# Substitutions in a minibinder for the endoribonuclease YbeY

A tyrosine on one helix of the target, the endoribonuclease YbeY from Anaerolineaceae, lies where two parts of a 73-residue minibinder meet: an internal loop and the C-terminal tail. Further along the site, the binder's second and third helices rest against target strands and a long loop. All structures and outcomes here are computed predictions, not measurements.

Target sequence: MIEIMIPSTFKTKMHEKLFKNRAISAYHYLDLDKNVVTVKICADDEMRSLNKTYRGIDQSTDVLSFNLDFTEPQSDKSYLGDIVISLPTAQIQADEHHQPLENEMIYLLIHGLLHLMGYDHQTVDQEQEMAALQEKIFNQVIEKEHE

Starting binder: MTKEEMEKIGEEAMDELLKRPMTEFTRLRVKRHFEDLKKALKDPEVSDAEKKAYFDEFMKMLEQVARPPKVIN

Folding the sequences together gives this model.
């Protein structure tokens, strides 16, 4: 199950249904159906606070993944983790990349999902492998929306 | 172990856990699971064996949640 929380103040600033449908597509592409993932869209002040608390960096960023991996009582699913995305930072990056916000948002979500699955980008080889997979899933997800 | 002892142990573990930084979602899920456990412990239709199994599953979850999360950018 993938749960998506979008604050009411952001529902007019992004295409909520498109993001949710794309998130579900990415989640299924990655075969995560036995895992619980929670996604929250937030402002930069919340992201800055999280980044300071958990990484010691007093700055906002675009996405954070919280790998939790716990078993819930009375459940057949594992709680994999949380993904938090800053909408204002995503908008800045979308503009810099000359892409629609909705494309940037799903690109960041796929990045977060790959981190929760244990992918990393600390070496050049890991970075290339993760980037290639992220790009592949991204293209699959946005192509389905045109069909 | 009695249901009163299980509830007291669970309450103490929750109090210690909730002092730690955690995401809003994890906090809410853990609180909900403890409320559900307390309801099960008071339910006369739940066997003592089932209550103990549920308590053990809950305490295992708390142990896992108490570990610092891996936070990645």
């Amino acid at each position: 199950m993938i749960e998506i929380m979008i604050p009411s103040t952001f529902k007019t600033k992004m295409h909520e249904k498109l993001f949710k449908n794309r998130a579900i597509s990415a989640y299924h592409y990655l075969d995560l159906d036995k895992n619980v993932v929670t996604v929250k869209i937030c402002a930069d002040d919340e992201m800055r606070s999280l980044n300071k608390t958990y990484r010691g960096i007093d700055q906002s960023t675009d996405v954070l993944s919280f790998n939790l991996d716990f078993t819930e009582p009375q459940s057949d699913k594992s709680y994999l983790g949380d993904i938090v995305i800053s909408l204002p930072t995503a908008q800045i990056q979308a503009d810099e990349h000359h892409q629609p916000l909705e494309n940037e948002m799903i690109y960041l979500l796929i990045h977060g999902l790959l981190h929760l699955m244990g992918y990393d980008h600390q070496t050049v080889d890991q970075e290339q492998e993760m980037a290639a997979l992220q790009e592949k899933i991204f293209n699959q997800v946005i192509e389905k929306e045109h069909e | 172990m009695t249901k009163e002892e299980m509830e007291k142990i669970g309450e103490e573990a929750m109090d210690e856990l909730l002092k730690r930084p955690m995401t809003e979602f994890t906090r809410l899920r853990v609180k909900r699971h403890f409320e559900d456990l307390k309801k099960a412990l008071k339910d006369p239709e739940v066997s003592d064996a089932e209550k103990k199994a549920y308590f053990d599953e809950f305490m295992k979850m708390l142990e896992q949640v108490a570990r610092p999360p891996k936070v990645i950018n």

Each mutant is compared with the parent sequence, meaning the best design so far.

## 1. Positions 64 and 72

Histidine in place of Gln64, with threonine in place of Ile72, is predicted to be damaging. In helix 3, His64 still touches target Phe70 but loses glutamine's hydrogen bond to the target Thr71 backbone. In the tail, Thr72 keeps the contacts with target Ser65 and His115. The lost bond may matter, but neither substitution is isolated.

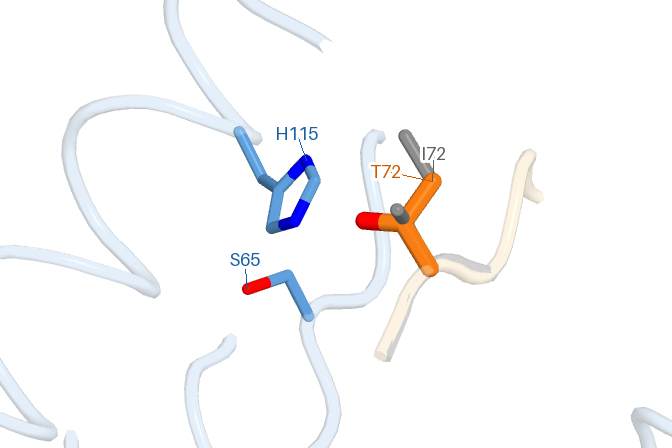
Threonine (orange, new) in place of Ile72 (gray, old), with target Ser65 and His115 in blue. Dashes in these pictures mark polar contacts in a single prediction; the description keeps to bonds found in a majority of the models.

## 2. Positions 21 and 67

Methionine in place of both Pro21 and Arg67 is predicted to be severely damaging. The original loop residues only graze the target, and neither methionine finds a lasting partner. Direct contacts explain little, though removing proline may loosen its loop.

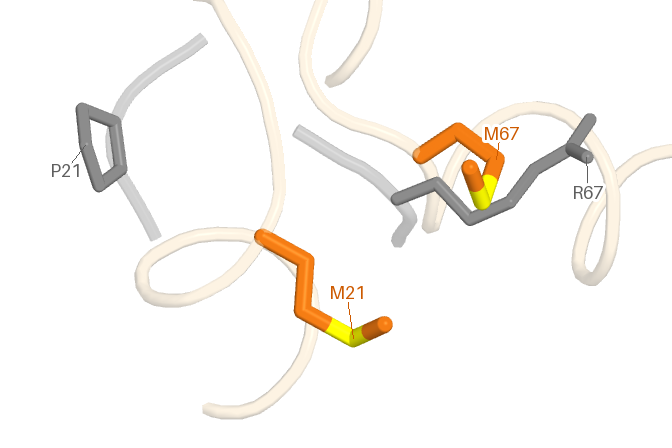
Methionines in place of Pro21 and Arg67, with the old binder laid onto the new pose.

## 3. Positions 25 and 72

Leucine in place of Phe25, with asparagine in place of Ile72, is predicted to be advantageous. Early in helix 2, Leu25 keeps the contacts with target Met5, Thr38, Lys40 and Asp82 and adds Val39, while binder Thr26 gains a hydrogen bond to target Asp82. Asn72 preserves isoleucine's contacts. A smaller residue at 25 may seat the helix better, although the credit cannot be divided. Both substitutions enter the parent sequence.

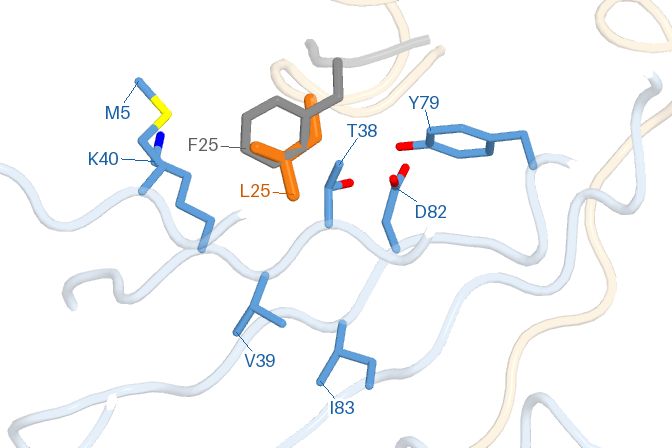
Leucine in place of Phe25, near target Met5, Thr38, Val39, Lys40 and Asp82.

## 4. Positions 29 and 54

With glutamate in place of Arg29 and phenylalanine in place of binder Tyr54, the change is predicted to be severely damaging. Arg29, in helix 2, forms salt bridges with target Glu3 and Glu72, whereas Glu29 puts a negative charge beside both. Phe54 still lies against target Pro73 and Gln74, so charge reversal is the likelier cause.

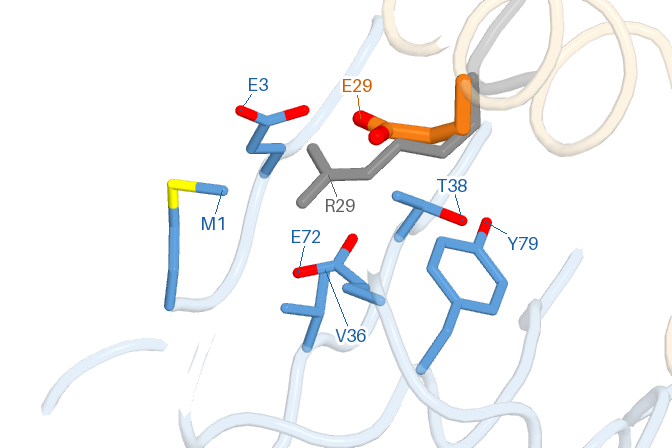
Glutamate in place of Arg29, near target Glu3, Glu72 and Tyr79.

## 5. Position 29

Lysine in place of Arg29 is predicted to be damaging. It keeps the salt bridge to target Glu72 but not the one to Glu3, and binder Arg32 loses its own bridge to that glutamate. Positive charge alone seems insufficient, perhaps because arginine's broad guanidinium group can span both acids.

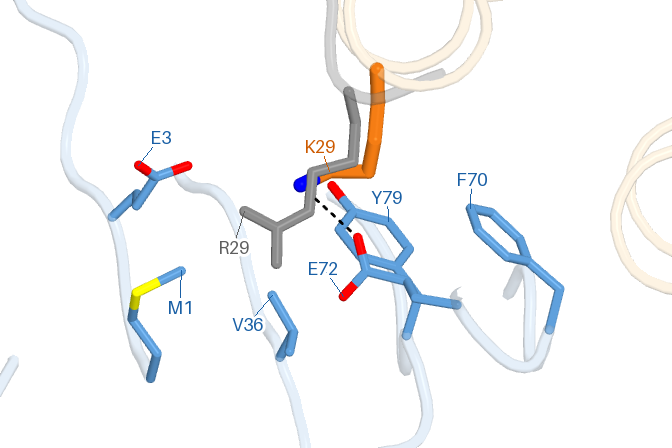
Lysine in place of Arg29, beside target Glu3, Glu72 and Tyr79.

## 6. Positions 24 and 29

Combining alanine in place of Glu24 with lysine in place of Arg29 is predicted to be damaging. Ala24, in helix 2, gives up a salt bridge to target Lys40, and Lys29 again misses target Glu3. Since lysine is unfavorable alone, alanine's share is unclear.

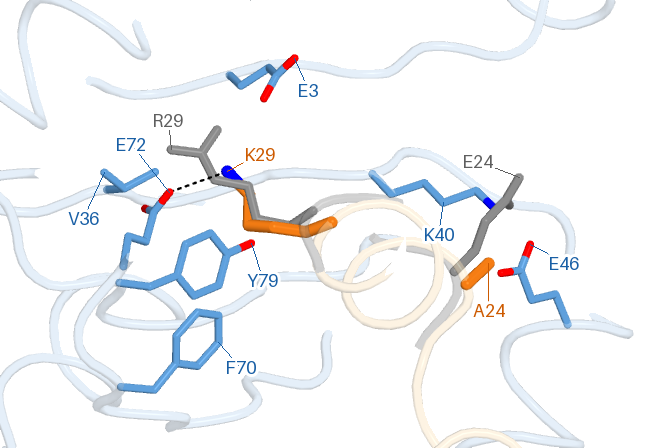
Alanine and lysine in place of Glu24 and Arg29, with target Glu3, Lys40, Glu46 and Glu72.

## 7. Positions 22 and 32

Phenylalanine in place of Met22, with lysine in place of Arg32, is predicted to be tolerated. Loop residue 22 loses its backbone hydrogen bond to target Tyr54, and residue 32 its salt bridge to target Glu3. These may be dispensable, or offset by a new contact between binder Pro21 and target Thr53. The parent sequence stays unchanged.

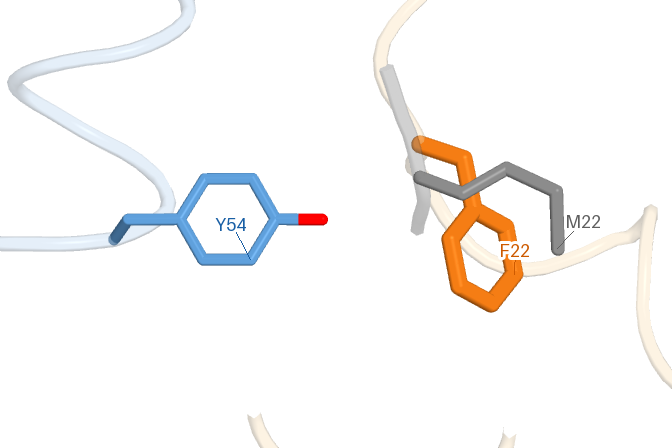
Phenylalanine in place of Met22, beside target Tyr54.

## 8. Position 54

Histidine in place of binder Tyr54 is predicted to be advantageous. From helix 3, tyrosine touches target Pro73 and Gln74, while histidine touches only Gln74. A smaller polar ring may suit this loop, but the contacts do not explain the gain. His54 is carried forward.

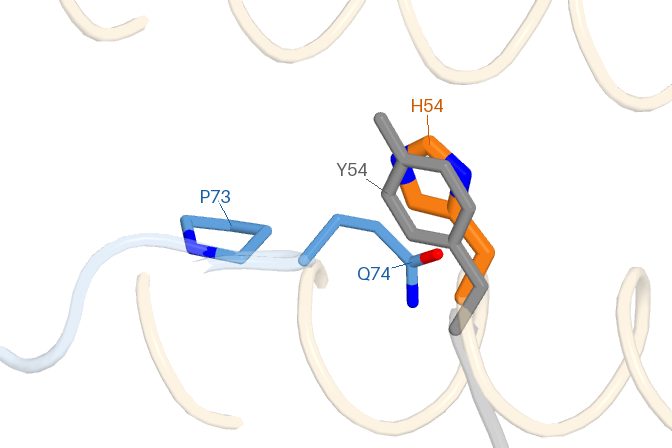
Histidine in place of binder Tyr54, with target Pro73 and Gln74.

## 9. Position 71

Leucine in place of Val71 is predicted to be damaging. This tail residue keeps target Tyr54, Arg55 and Phe66 as neighbors and adds Leu64, while binder Asn73 trades a hydrogen bond with target Asp62 for one with Arg55. Valine's compact, β-branched shape may suit the strand better despite its shorter reach.

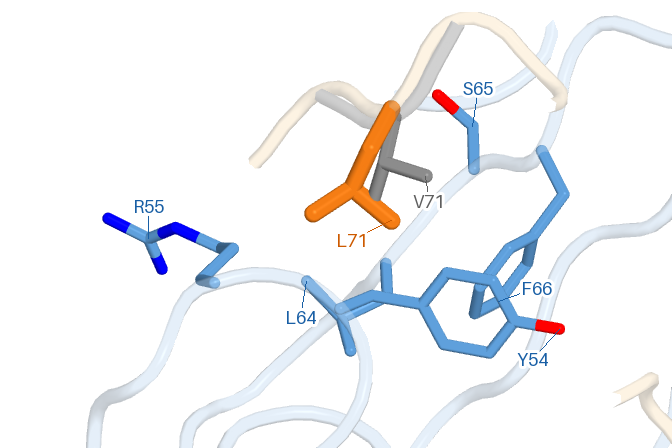
Leucine in place of Val71, among target Tyr54, Arg55, Leu64 and Phe66.

## 10. Position 24

Leucine in place of Glu24 is predicted to be severely damaging. The salt bridge to target Lys40 gives way to a glancing contact. That charge pair apparently outweighs any repulsion glutamate feels from nearby target Glu46.

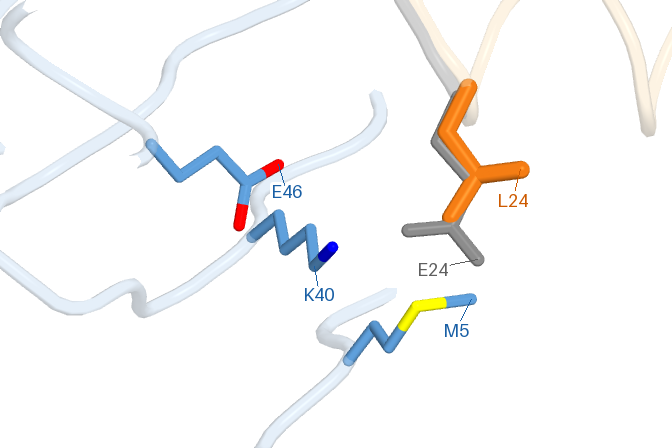
Leucine in place of Glu24, near target Met5, Lys40 and Glu46.

## 11. Position 73

At the C-terminus, phenylalanine in place of Asn73 is predicted to be tolerated. Hydrogen bonds to target Thr61, Asp62, Val63 and His111 disappear, while contact with Arg55 and backbone bonds to His115 and His121 remain. Asparagine's polar network thus seems replaceable. The substitution is not kept.

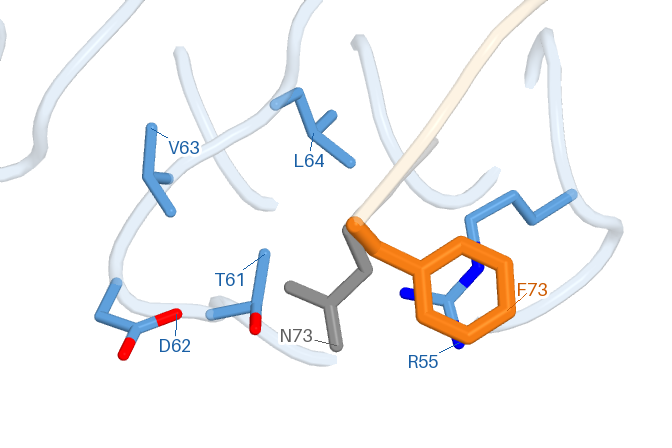
Phenylalanine in place of Asn73, near target Arg55, Thr61, Asp62 and Val63.

## 12. Position 28

Phenylalanine in place of Leu28 is predicted to be damaging. Leucine, in helix 2, only brushes target Met5, and the ring makes no consistent target contact. The interface offers no clear explanation.

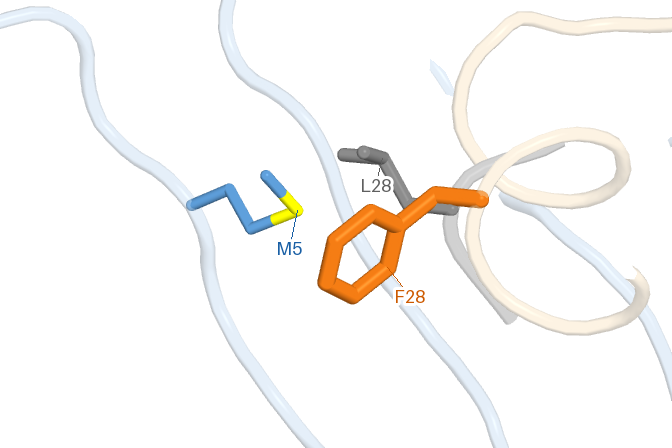
Phenylalanine in place of Leu28, with target Met5.

## 13. Positions 22 and 65

Together, tryptophan in place of Met22 and isoleucine in place of Val65 are predicted to be severely damaging. Residue 22 retains its backbone bond to target Tyr54, and residue 65, in helix 3, still meets target Phe70. Both side chains grow, but the unchanged contacts leave the cause unresolved.

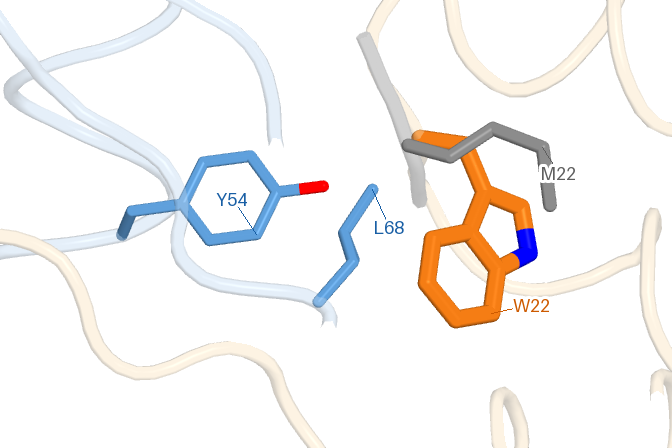
Tryptophan in place of Met22, near target Tyr54 and Leu68.

## 14. Position 72

Threonine in place of Asn72 is predicted to be tolerated. Both residues touch target His115 and pair with target Ser65 through the backbone, which probably explains the latitude. This hints that His64 causes the loss in mutant 1, although that comparison starts from Ile72. The parent sequence keeps Asn72.

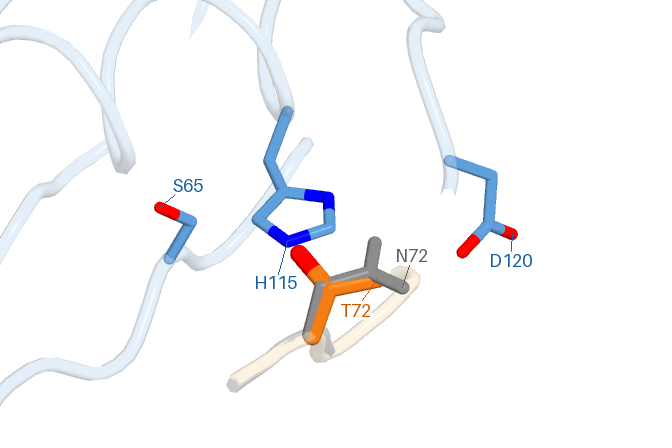
Threonine in place of Asn72, with target Ser65, His115 and Asp120.

## 15. Positions 24 and 73

Aspartate in place of Glu24, with serine in place of Asn73, is predicted to be tolerated. The shorter acid still pairs with target Lys40, supporting the importance of charge here. Ser73 hydrogen-bonds to target Arg55 and Thr61 and keeps the backbone bonds to all three histidines. Neither substitution is adopted.

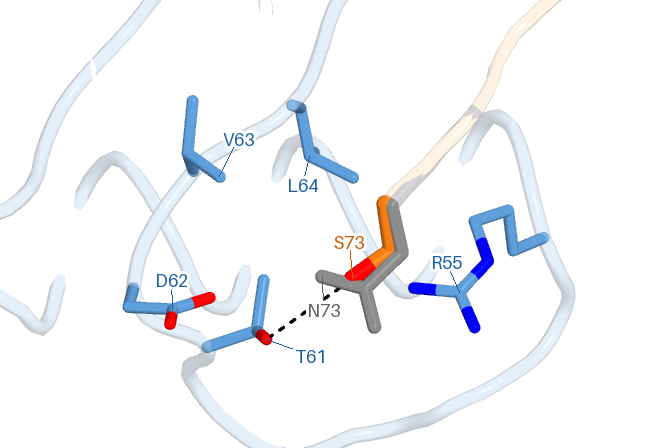
Serine in place of Asn73, near target Arg55, Thr61 and Asp62.

## 16. Positions 33 and 65

Methionine in place of His33, with tryptophan in place of Val65, is predicted to be severely damaging. Met33, in helix 2, gains contact with target Phe70 but loses histidine's hydrogen bond to Glu72. Trp65 reaches target Leu68 as well as Phe70, while binder residues 22, 23 and 25 each lose a contact. Either the missing bond or the added bulk could be responsible.

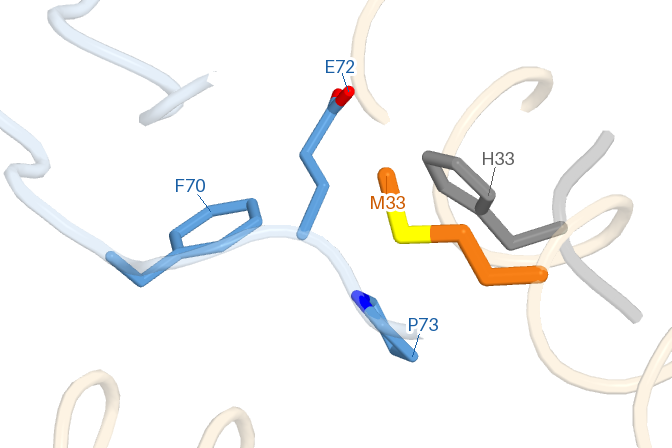
Methionine in place of His33, beside target Phe70, Glu72 and Pro73.

## 17. Position 25

Proline in place of Leu25 is predicted to be advantageous. It loses target Val39 but keeps Met5, Thr38, Lys40 and Asp82, and binder Glu24 now nestles against its salt-bridge partner, Lys40. Proline often fits a helix's first turn and may stiffen this one. It joins the parent sequence.

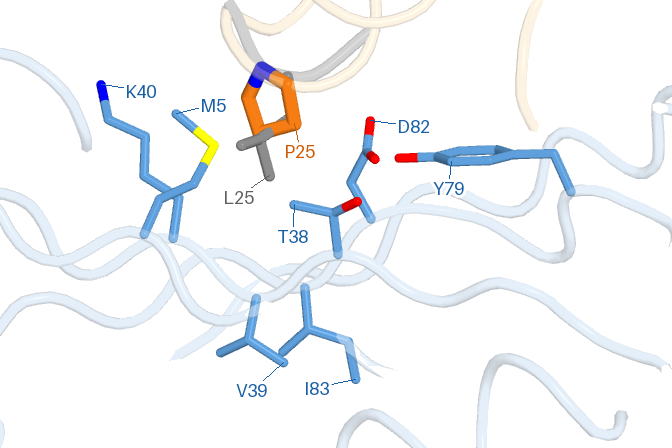
Proline in place of Leu25, near target Met5, Thr38, Lys40 and Asp82.

## What the target wants from a binder

The best design carries Pro25, His54 and Asn72. Together they are predicted to be strongly advantageous over the start, with a confidently modelled interface.

Final binder: MTKEEMEKIGEEAMDELLKRPMTEPTRLRVKRHFEDLKKALKDPEVSDAEKKAHFDEFMKMLEQVARPPKVNN

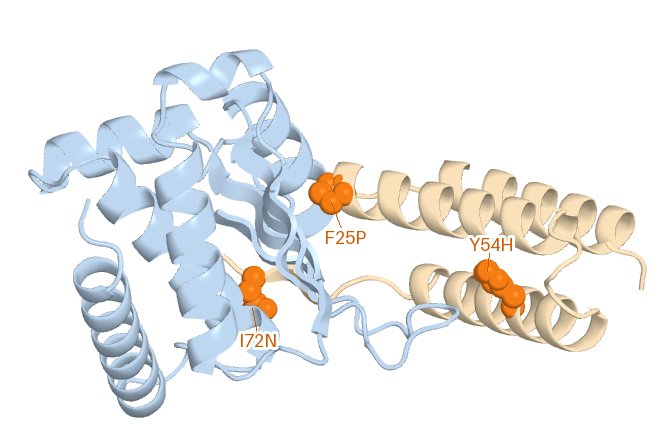
The final complex, with the target pale blue, the binder pale orange and side chains that differ from the start as orange spheres.

The predictions favor matched charges on helix 2: an acid at 24 for target Lys40, and arginine at 29 for target Glu3 and Glu72. Between them, position 25 does best with compact proline. On helix 3, they favor histidine at 54 beside target Gln74, with Met61, Gln64 and Val65 retained around target Phe70. The tail pairs with the target through its backbone, prefers valine to leucine at 71, and accepts some variety at 72 and 73.

The predictions argue against leucine at 24, lysine or glutamate at 29, and phenylalanine at 28. Enlarging Val65 or replacing Pro21, His33, Gln64 or Arg67 also looks risky, although that evidence comes only from paired substitutions.